# Reading an antibody interface against a 4-oxalocrotonate tautomerase-like protein

The target is a bacterial 4-oxalocrotonate tautomerase-like domain-containing protein.

Target sequence: MPHIAVKMFPGRTEEQKQEFAAKVVEAAKTILGSSDASLSVSISEVEPAEWDARVYDPEIAANESMLYKRPGYGALAQS

Starting antibody Fv (H: is the heavy chain and L: the light chain, each numbered sequentially from its first residue; residues without a prefix belong to the target): VH: QVQLVQSGAEVKKPGASVKVSCKASGYNFTSHEMNWVRQAPGQGLEWMGLIYLYYDVINYAQKLQGRVTMTTDTSTSTAYMELRSLRSDDTAVYYCARGASMQGFDYWGQGTLVTVSS VL: DIQMTQSPSSLSASVGDRVTITCKASQNVDEGLGWYQQKPGKAPKRLIYSIDYLDSGVPSRFSGSGSGTEFTLTISNLQPEDFATYYCQQALFRPFTFGQGTKLEIK

In silico complex, binder last:
């Protein structure tokens, strides 16, 4: 029963978001073995000025041990 | 209102050290990066490094590694930049600047002129 | 390190003109691109962050555009107070790097 929550800056088109969601669903079906009906994808936009407080700090940095891909920017960037 | 106030101009001889202060007010001092940027006379802007207390991150421009130290005093909300073994090409205006991830620098200090002359 | 190349290095324009300044990054900087204005004897002032977001109090005659490696600052209806030096900056990867600057002078 995966739910895939995507957060990004504003500026991508609806077409780009729809195509991205479809590709993510395809990957979940082939790799995770999930049925189409069990999957959901949400895309929310976060203003750049709010990114650190709403996403980077609470979801990326605070969850460092759970990251499967680390950011190359910000406080967690390898120097 | 966010404000960054820097220490006054300094004149130094080659081989000396300088320590510039930057007193921050109007925000939580530990919640943002504090960057240092310098500008030689008639030249562009050069990033020197940053300190980010919330994450215990310090990062220096490679060209300055070994000569620069960035520190803070959280009790006074003050950042410091010390540059050692000064050379004449270190003559510049030195700025502190507050930053956030991917946003660049939204508030700048007024600048501190450091003149290195024999 | 990511190199930021501005063009032109200088330009002359008249009050009321529309000007553009371009900035090229040596690699993809995503949305981590800002623009600064600097007047003689003053600190730089951020005008634009994240490509096209105007800072508070910046007039709407300033606008940013671009993506990835190429970016543009546009100033419409030039005013006397707009004659300054302009810098782009990538703020994605350390070391943060600036363009060499563009001096905008009154014609």
């Amino acid at each position: 029963m995966p739910h895939i929550a995507v957060k990004m800056f504003p500026g991508r088109t609806e077409e780009q978001k729809q195509e991205f969601a479809a590709k993510v669903v395809e990957a979940a079906k082939t790799i995770l073995g999930s049925s189409d009906a069990s999957l959901s994808v949400s895309i929310s936009e976060v203003e750049p000025a709010e990114w650190d407080a709403r996403v980077y700090d609470p979801e990326i940095a605070a969850n460092e041990s759970m990251l499967y891909k680390r950011p190359g920017y910000g406080a967690l960037a390898q120097s | 209102q966010v404000q960054l106030v820097q220490s006054g101009a300094e004149v130094k001889k080659p081989g000396a050290s300088v320590k510039v202060s930057c007193k921050a007010s109007g925000y939580n001092f530990t919640s943002h990066e504090m960057n240092w940027v310098r500008q030689a006379p008639g030249q562009g802007l050069e990033w020197m490094g940053l300190i980010y207390l919330y994450y215990d991150v310090i990062n220096y421009a490679q060209k300055l590694q070994g000569r620069v130290t960035m520190t803070t005093d959280t009790s006074t909300s003050t950042a410091y930049m010390e540059l050692r073994s000064l050379r004449s090409d270190d003559t510049a205006v030195y700025y502190c600047a507050r930053g956030a991830s991917m946003q660049g620098f939204d508030y700048w200090g007024q600048g501190t002129l450091v003149t290195v002359s024999s | 390190d990511i190199q930021m190349t501005q063009s032109p290095s200088s330009l002359s324009a008249s009050v009321g003109d529309r000007v553009t300044i371009t900035c090229k990054a040596s690699q993809n900087v995503d949305e981590g691109l800002g623009w600064y204005q600097q007047k003689p004897g003053k600190a730089p002032k951020r005008l634009i962050y994240s490509i096209d977001y105007l800072d508070s109090g910046v007039p709407s005659r300033f606008s940013g555009s671009g993506s990835g490696t190429e970016f543009t600052l546009t100033i419409s209806n030039l005013q006397p107070e707009d004659f300054a030096t302009y810098y782009c900056q990538q703020a994605l990867f350390r070391p943060f790097t600036f363009g060499q600057g563009t001096k905008l002078e009154i014609k």

Every structure and every effect on binding described here is a computed prediction; nothing has been measured.

## 1. H:M102I

The substitution H:M102I, in CDR-H3, is predicted to be harmless, leaving binding about the same as in the starting design. M102 lies against the target's F9 and Y73, and I102 does the same. The only contact lost is at a distance, where L:Y53 no longer packs against the target's E47. Both side chains are hydrophobic and of similar size, which probably explains why the exchange costs nothing. The starting design remains the running best.

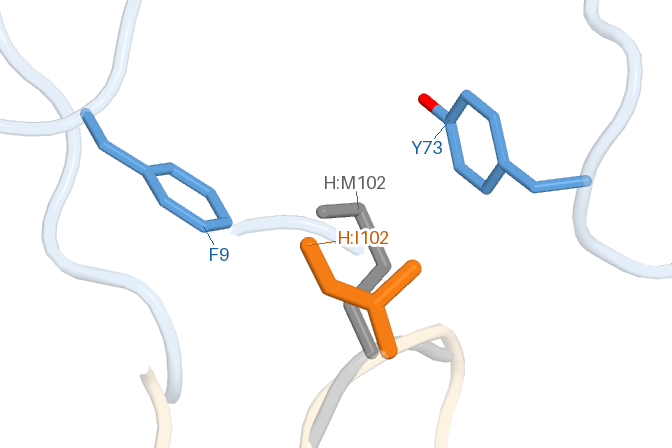
Close-up of H:M102I beside the target's F9 and Y73, with the old side chain in gray, the new one in orange and the target residues in blue. Dashes in these pictures mark polar contacts in a single prediction; some don't hold up in repeat predictions, and the text doesn't count them.

## 2. H:Y54K with H:M102I

Step 2 pairs H:Y54K, in CDR-H2, with H:M102I, again from the starting design, and the pair is predicted to be helpful. Y54 has no steady contact with the target, whereas K54 forms a salt bridge with the target's D57. I102 rests on F9 and Y73, as M102 does. Since H:M102I made no difference by itself, the gain most likely comes from K54, whose positive charge suits the acidic D57. Both substitutions are carried forward in the new running best.

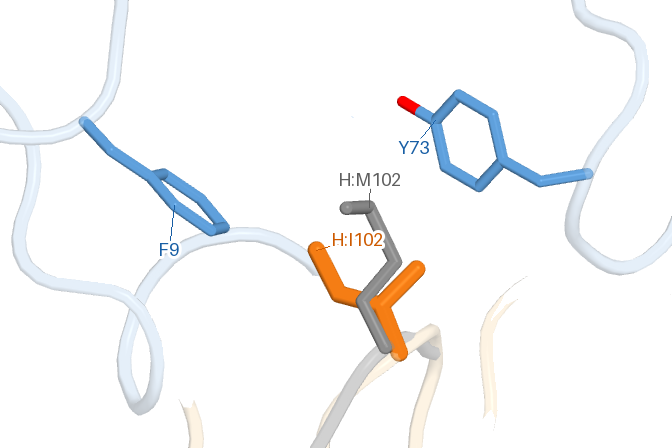
Close-up of H:M102I, one of this step's two substitutions, beside the target's F9 and Y73.

## 3. H:I102R with L:Y49F

Here H:I102R, in CDR-H3, is combined with L:Y49F, a framework position, and together they are predicted to be very harmful. R102 still lies against the target's F9 and Y73. On the light chain, Y49 packs on P48 and A49, but F49 keeps only a slight contact with P48. H:Q103 also loses its packing on P48. One plausible reason is that a charged arginine is a poor match for the aromatic surroundings of position 102, though the pair cannot be separated. The running best is unchanged.

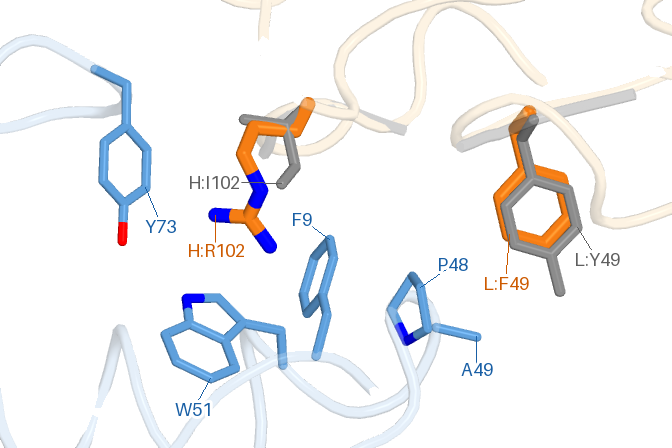
Close-up of H:I102R and L:Y49F, with the target's F9, P48, A49, W51 and Y73.

## 4. H:S101T

H:S101T, in CDR-H3, is predicted to be helpful. In the running best, S101 makes a hydrogen bond to the target's D52 through its backbone. T101 keeps that bond, adds one from its side chain to D52, and packs on Y56 and Y73. Threonine keeps serine's hydroxyl and brings an extra methyl group, which may account for the added packing. T101 joins the running best.

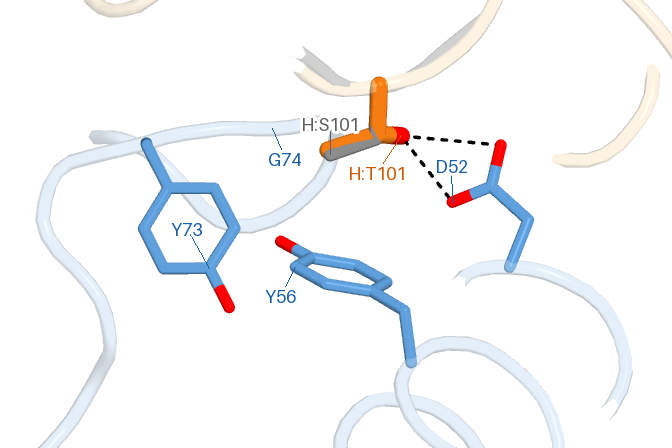
Close-up of H:S101T, with the target's D52, Y56, Y73 and G74.

## 5. L:S50R

At L:50, in CDR-L2, the substitution S50R is predicted to be very harmful. S50 is a small residue packed against the target's P48. For R50, the computed structure gives no trustworthy placement, so its contacts cannot be read. A long, charged side chain is probably hard to accommodate where a small one sits against a proline. S50 stays in the running best.

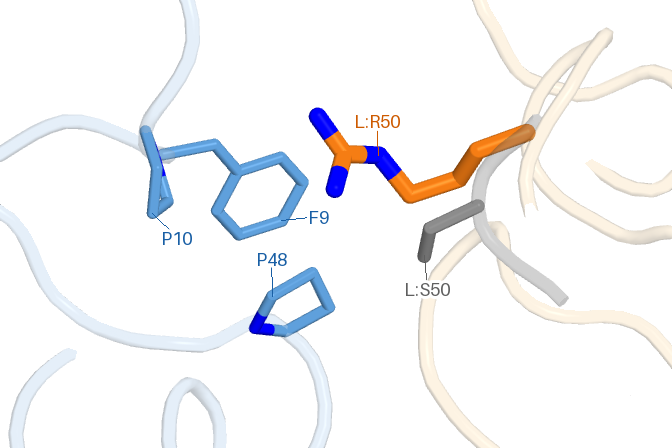
Close-up of L:S50R, with the target's F9, P10 and P48.

## 6. L:S50P

The same position is now tested with L:S50P, which is predicted to be harmful, though less so than the arginine. P50 keeps the packing on the target's P48 and even adds contact with F9. The contacts therefore don't explain the loss, and a gain in touching surface is no guarantee of better predicted binding. S50 is retained.

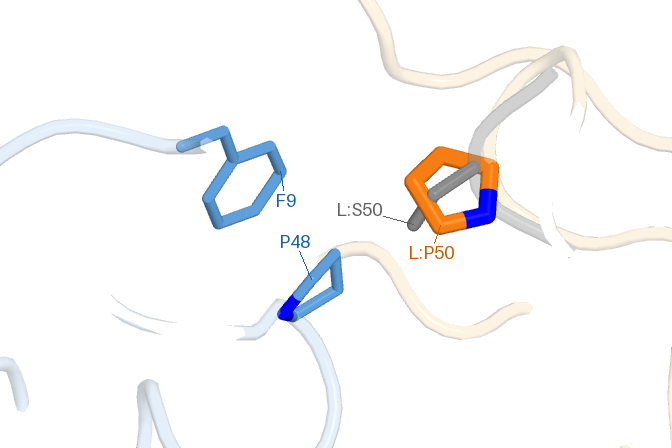
Close-up of L:S50P, with the target's F9 and P48.

## 7. L:F93I

L:F93I, in CDR-L3, is predicted to be harmless, with binding about the same. F93 packs on the target's G72 and Y73; the smaller I93 makes only a slight contact with G72. Losing that much contact at no predicted cost suggests that the phenylalanine ring contributes little here. The running best keeps F93.

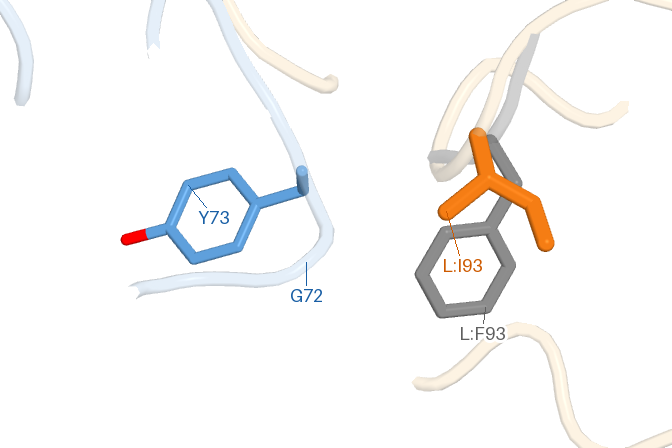
Close-up of L:F93I, with the target's G72 and Y73.

## 8. H:Y55E, H:Q103V and L:R94K

Three substitutions arrive together: H:Y55E in CDR-H2, H:Q103V in CDR-H3 and L:R94K in CDR-L3. The set is predicted to be harmful. Y55 hydrogen-bonds to the target's D57 and packs on A61 and A75; E55 still touches D57 and A75, but places a negative charge beside the negative D57. V103 packs on P48 without the hydrogen bond that Q103's side chain makes to the P48 backbone. K94 loses R94's hydrogen bonds to the backbones of G74 and A77. Elsewhere, H:Y52 gains a hydrogen bond to D57 but leaves A75, and H:T101 loses Y56. Repulsion between E55 and D57 is a likely contributor, but none of the three is isolated. The running best stands.

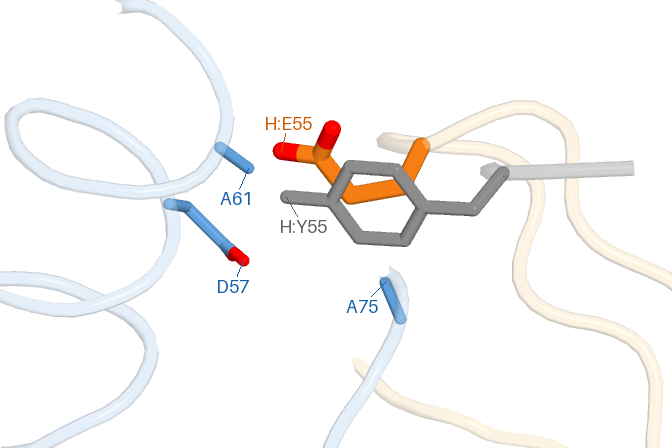
Close-up of H:Y55E, with the target's D57, A61 and A75.

## 9. H:I102W, L:E31M and L:F93Y

The next set joins H:I102W in CDR-H3, L:E31M in CDR-L1 and L:F93Y in CDR-L3, and it is predicted to be harmful. W102 rests on the target's F9 and Y73, just as I102 does. M31 keeps E31's packing on F9 but cannot keep its salt bridge with R12, and Y93 touches G72 without Y73. There are knock-on changes too: H:T101 loses its backbone hydrogen bond to D52 and its contact with Y56, while H:Q103 trades P48 for A49. The lost charge pairing with R12 may be part of the cost, but the three effects are entangled. Nothing is carried forward.

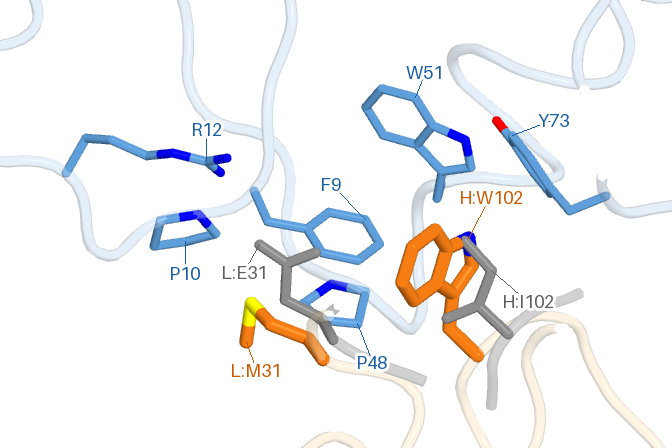
Close-up of H:I102W and L:E31M, with the target's F9, P10, R12, P48, W51 and Y73.

## 10. H:I102M with L:R94L

H:I102M, a return to the original methionine, is tested with L:R94L, in CDR-L3, and the pair is predicted to be harmful. M102 makes the same contacts with the target's F9 and Y73 as I102. L94 packs on Q78 but gives up R94's hydrogen bonds to the backbones of G74 and A77. H:E33, H:V57 and H:N59 gain contacts with Q78, while H:Q103 loses P48 and L:F93 loses Y73. Methionine and isoleucine were interchangeable in step 1, so suspicion falls on R94L, since leucine has no polar side-chain group to replace those bonds. The running best keeps I102 and R94.

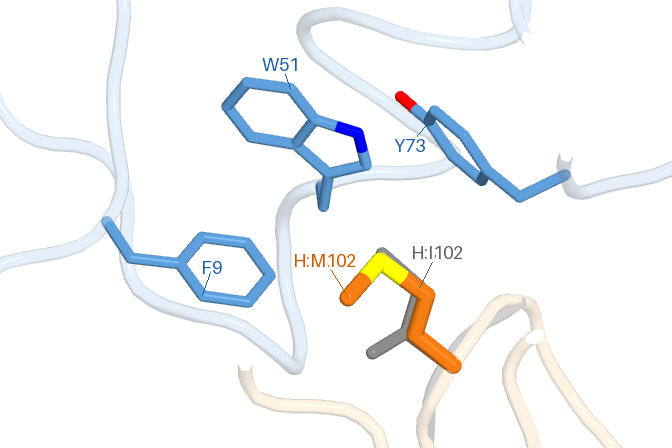
Close-up of H:I102M, with the target's F9, W51 and Y73.

## 11. H:T101E, L:E31G and L:Y53W

This step brings together H:T101E in CDR-H3, L:E31G in CDR-L1 and L:Y53W in CDR-L2, and the set is predicted to be very harmful. In the running best, T101 bonds to the target's D52 and packs on Y56 and Y73, E31 pairs with R12 and touches F9, and Y53 hydrogen-bonds to E47 and packs on P48. None of the three replacements can be placed reliably, so no new contacts can be described. A glutamate facing the acidic D52 would probably be repelled, but the step can't assign blame. All three original residues remain.

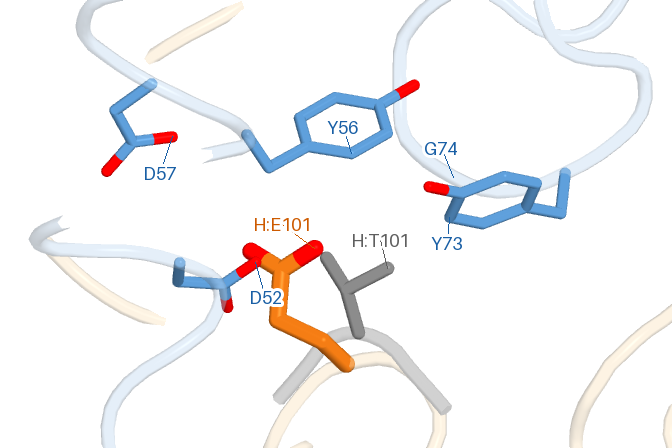
Close-up of H:T101E laid onto the earlier design's pose, with the target's D52, Y56, D57, Y73 and G74.

## 12. H:Q103I, L:Y53W and L:F93I

H:Q103I in CDR-H3, L:Y53W in CDR-L2 and L:F93I in CDR-L3 are made together, and the set is predicted to be helpful. I103 still packs on the target's P48, without Q103's hydrogen bond to the P48 backbone. W53 gives up Y53's hydrogen bond to E47 but packs on P10, E47 and P48. I93 only grazes G72, and L:Y49 now reaches A49 as well as P48. F93I was neutral alone in step 7, so the gain probably lies with Q103I, Y53W or both; tryptophan's large aromatic surface suits the two prolines. All three substitutions enter the running best.

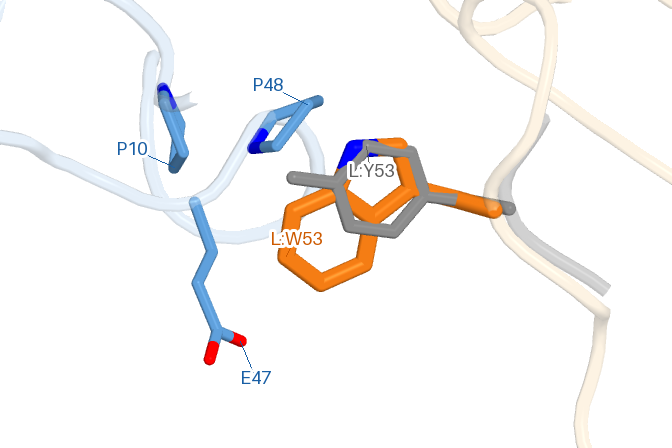
Close-up of L:Y53W, with the target's P10, E47 and P48.

## 13. H:I102D

H:I102D, in CDR-H3, is predicted to be very harmful. I102 packs on the target's F9 and Y73, but D102 has no dependable placement in the computed structure. A short, negatively charged side chain is likely a poor substitute for a hydrophobic one between aromatic neighbors. I102 stays in the running best.

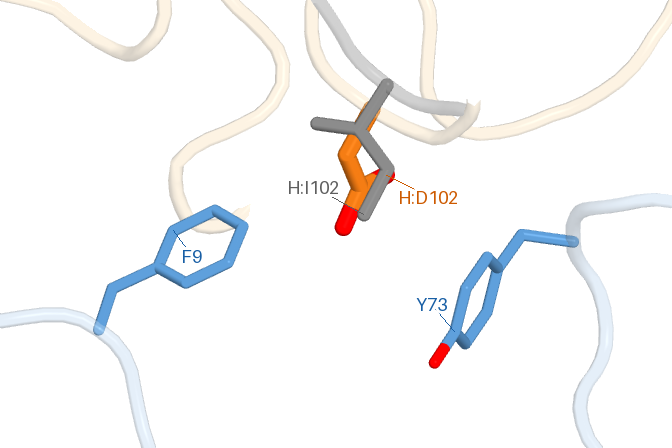
Close-up of H:I102D, with the target's F9 and Y73.

## 14. H:A100R with L:W53H

H:A100R, in CDR-H3, and L:W53H, in CDR-L2, are together predicted to be harmful. A100 makes only a faint contact with the target's D52, while R100 packs on it and forms a salt bridge. H53 regains a hydrogen bond to E47 and keeps P48, but loses W53's contact with P10; L:Y49 also leaves P48. The smaller ring's reduced coverage may outweigh the new salt bridge, although the two changes are not separated. The running best keeps A100 and W53.

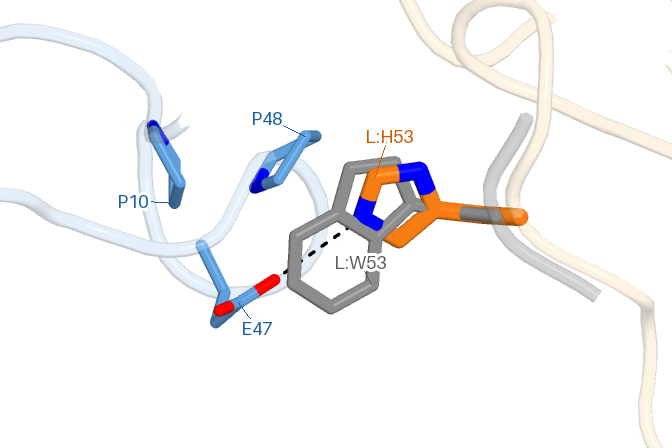
Close-up of L:W53H, with the target's P10, E47 and P48.

## 15. L:R94F

L:R94F, in CDR-L3, is predicted to be harmful, this time with no other substitution alongside. R94's side chain hydrogen-bonds to the backbones of the target's G74 and A77; F94 makes only light contact with G74 and Q78. H:V57 and H:N59 gain contacts with Q78, yet these don't compensate. Phenylalanine cannot form the lost side-chain hydrogen bonds, which is the simplest explanation. R94 is kept.

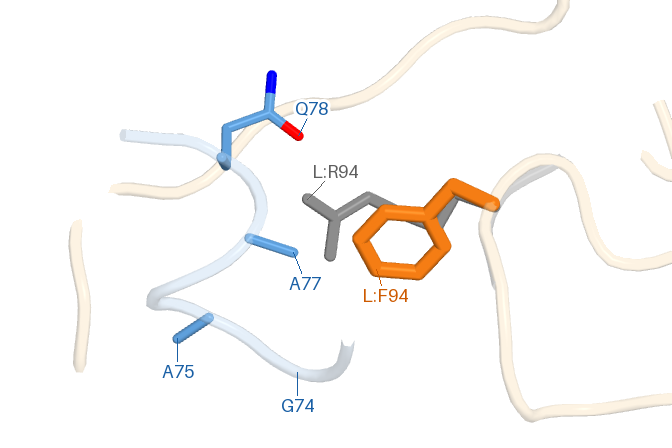
Close-up of L:R94F, with the target's G74, A75, A77 and Q78.

## 16. H:Y52E with L:R94K

H:Y52E, in CDR-H2, is paired with L:R94K, in CDR-L3, and the combination is predicted to be harmful. E52 packs on the target's A75, as Y52 does. K94 keeps a hydrogen bond to the backbone of G74 but loses the one to A77. H:K54 adds packing on D57. The missing bond to A77 may matter, but a contribution from E52 can't be excluded. Neither substitution is carried forward.

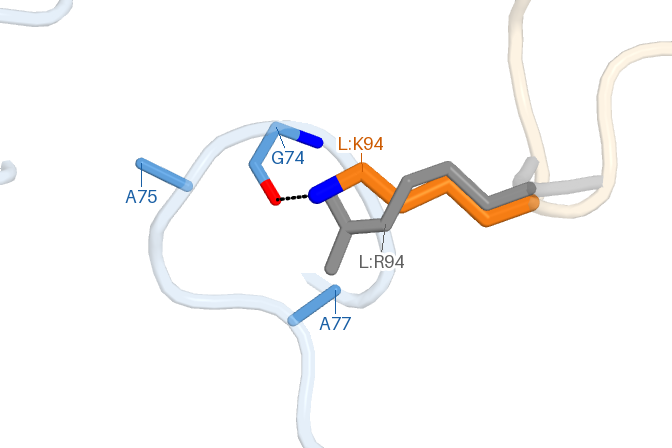
Close-up of L:R94K, with the target's G74, A75 and A77.

## 17. L:I93V

L:I93V, in CDR-L3, is predicted to be harmless, with no real change in binding. Both I93 and V93 make only a marginal contact with the target's G72. Trimming a side chain that does so little would be expected to matter little. The running best retains I93.

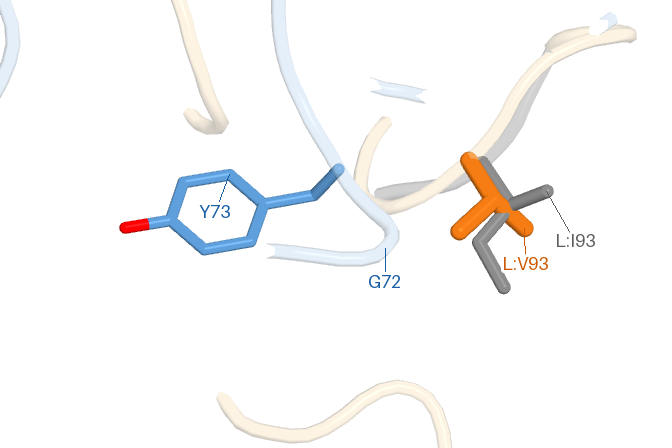
Close-up of L:I93V, with the target's G72 and Y73.

## 18. L:L92I

L:L92I, in CDR-L3, is predicted to be harmless as well. L92 packs on the target's Y73, and so does I92. The two are hydrophobic isomers of the same size, so a neutral result is unsurprising. L92 remains.

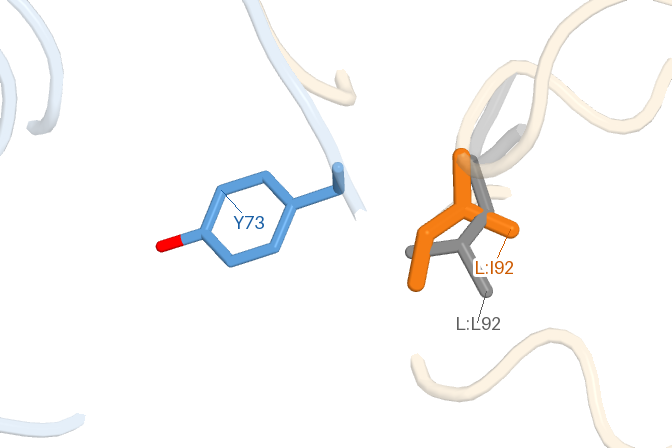
Close-up of L:L92I, with the target's Y73.

## The final design

The overall best is the design reached in step 12. It carries H:Y54K, H:S101T, H:M102I, H:Q103I, L:Y53W and L:F93I, and it is predicted to bind far better than the starting design. Confidence in its computed interface is moderate.

Final design: VH: QVQLVQSGAEVKKPGASVKVSCKASGYNFTSHEMNWVRQAPGQGLEWMGLIYLKYDVINYAQKLQGRVTMTTDTSTSTAYMELRSLRSDDTAVYYCARGATIIGFDYWGQGTLVTVSS VL: DIQMTQSPSSLSASVGDRVTITCKASQNVDEGLGWYQQKPGKAPKRLIYSIDWLDSGVPSRFSGSGSGTEFTLTISNLQPEDFATYYCQQALIRPFTFGQGTKLEIK

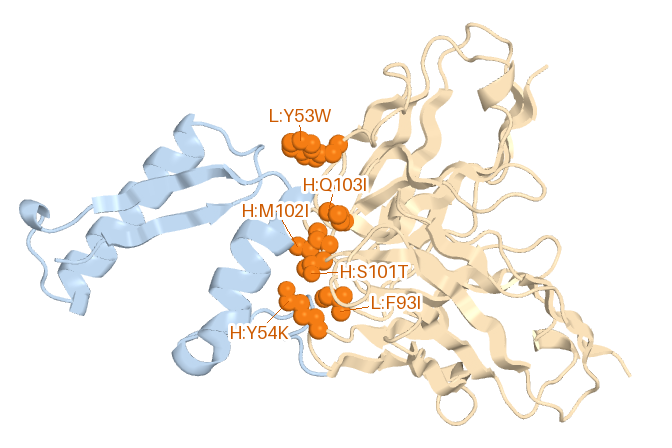
The whole final complex, with the target in pale blue, the binder in pale orange and the side chains that differ from the start as orange spheres.

## What this target wants from a binder

The predictions favor matching charge on the heavy-chain side. The target's D57 and D52 are acidic: lysine at H:54 pairs with D57, and threonine at H:101 bonds to D52 while packing on Y56 and Y73. Tyrosine at H:55 also bonds to D57. Glutamate at H:52, H:55 or H:101 appeared only in losing combinations, so avoiding acids there is sensible but not proven position by position.

H:102 favors an uncharged, hydrophobic side chain against F9 and Y73. Isoleucine and methionine were equivalent in the starting design. Aspartate was very harmful alone, and arginine was very harmful alongside another change. Tryptophan also appeared in a losing set, so extra size has no support.

Around P48, the predictions favor a broad aromatic residue at L:53, where tryptophan also covers P10, and a small serine at L:50, where both arginine and proline lost. Isoleucine at H:103 keeps the packing on P48, though its benefit was never separated from that of L:W53.

At L:94, arginine is worth keeping for its hydrogen bonds to the backbones of G74 and A77. Phenylalanine was harmful alone, and lysine and leucine were harmful in combinations. Glutamate at L:31 pairs with R12, and both sets that removed it lost, again with other changes present.

L:92 and L:93 are more forgiving: exchanges among hydrophobic residues there made little predicted difference. The wider lesson is that counting contacts is not enough. A new salt bridge at H:100 and extra packing at L:50 both came with worse predicted binding, so each substitution is best judged by what it displaces as well as by what it adds.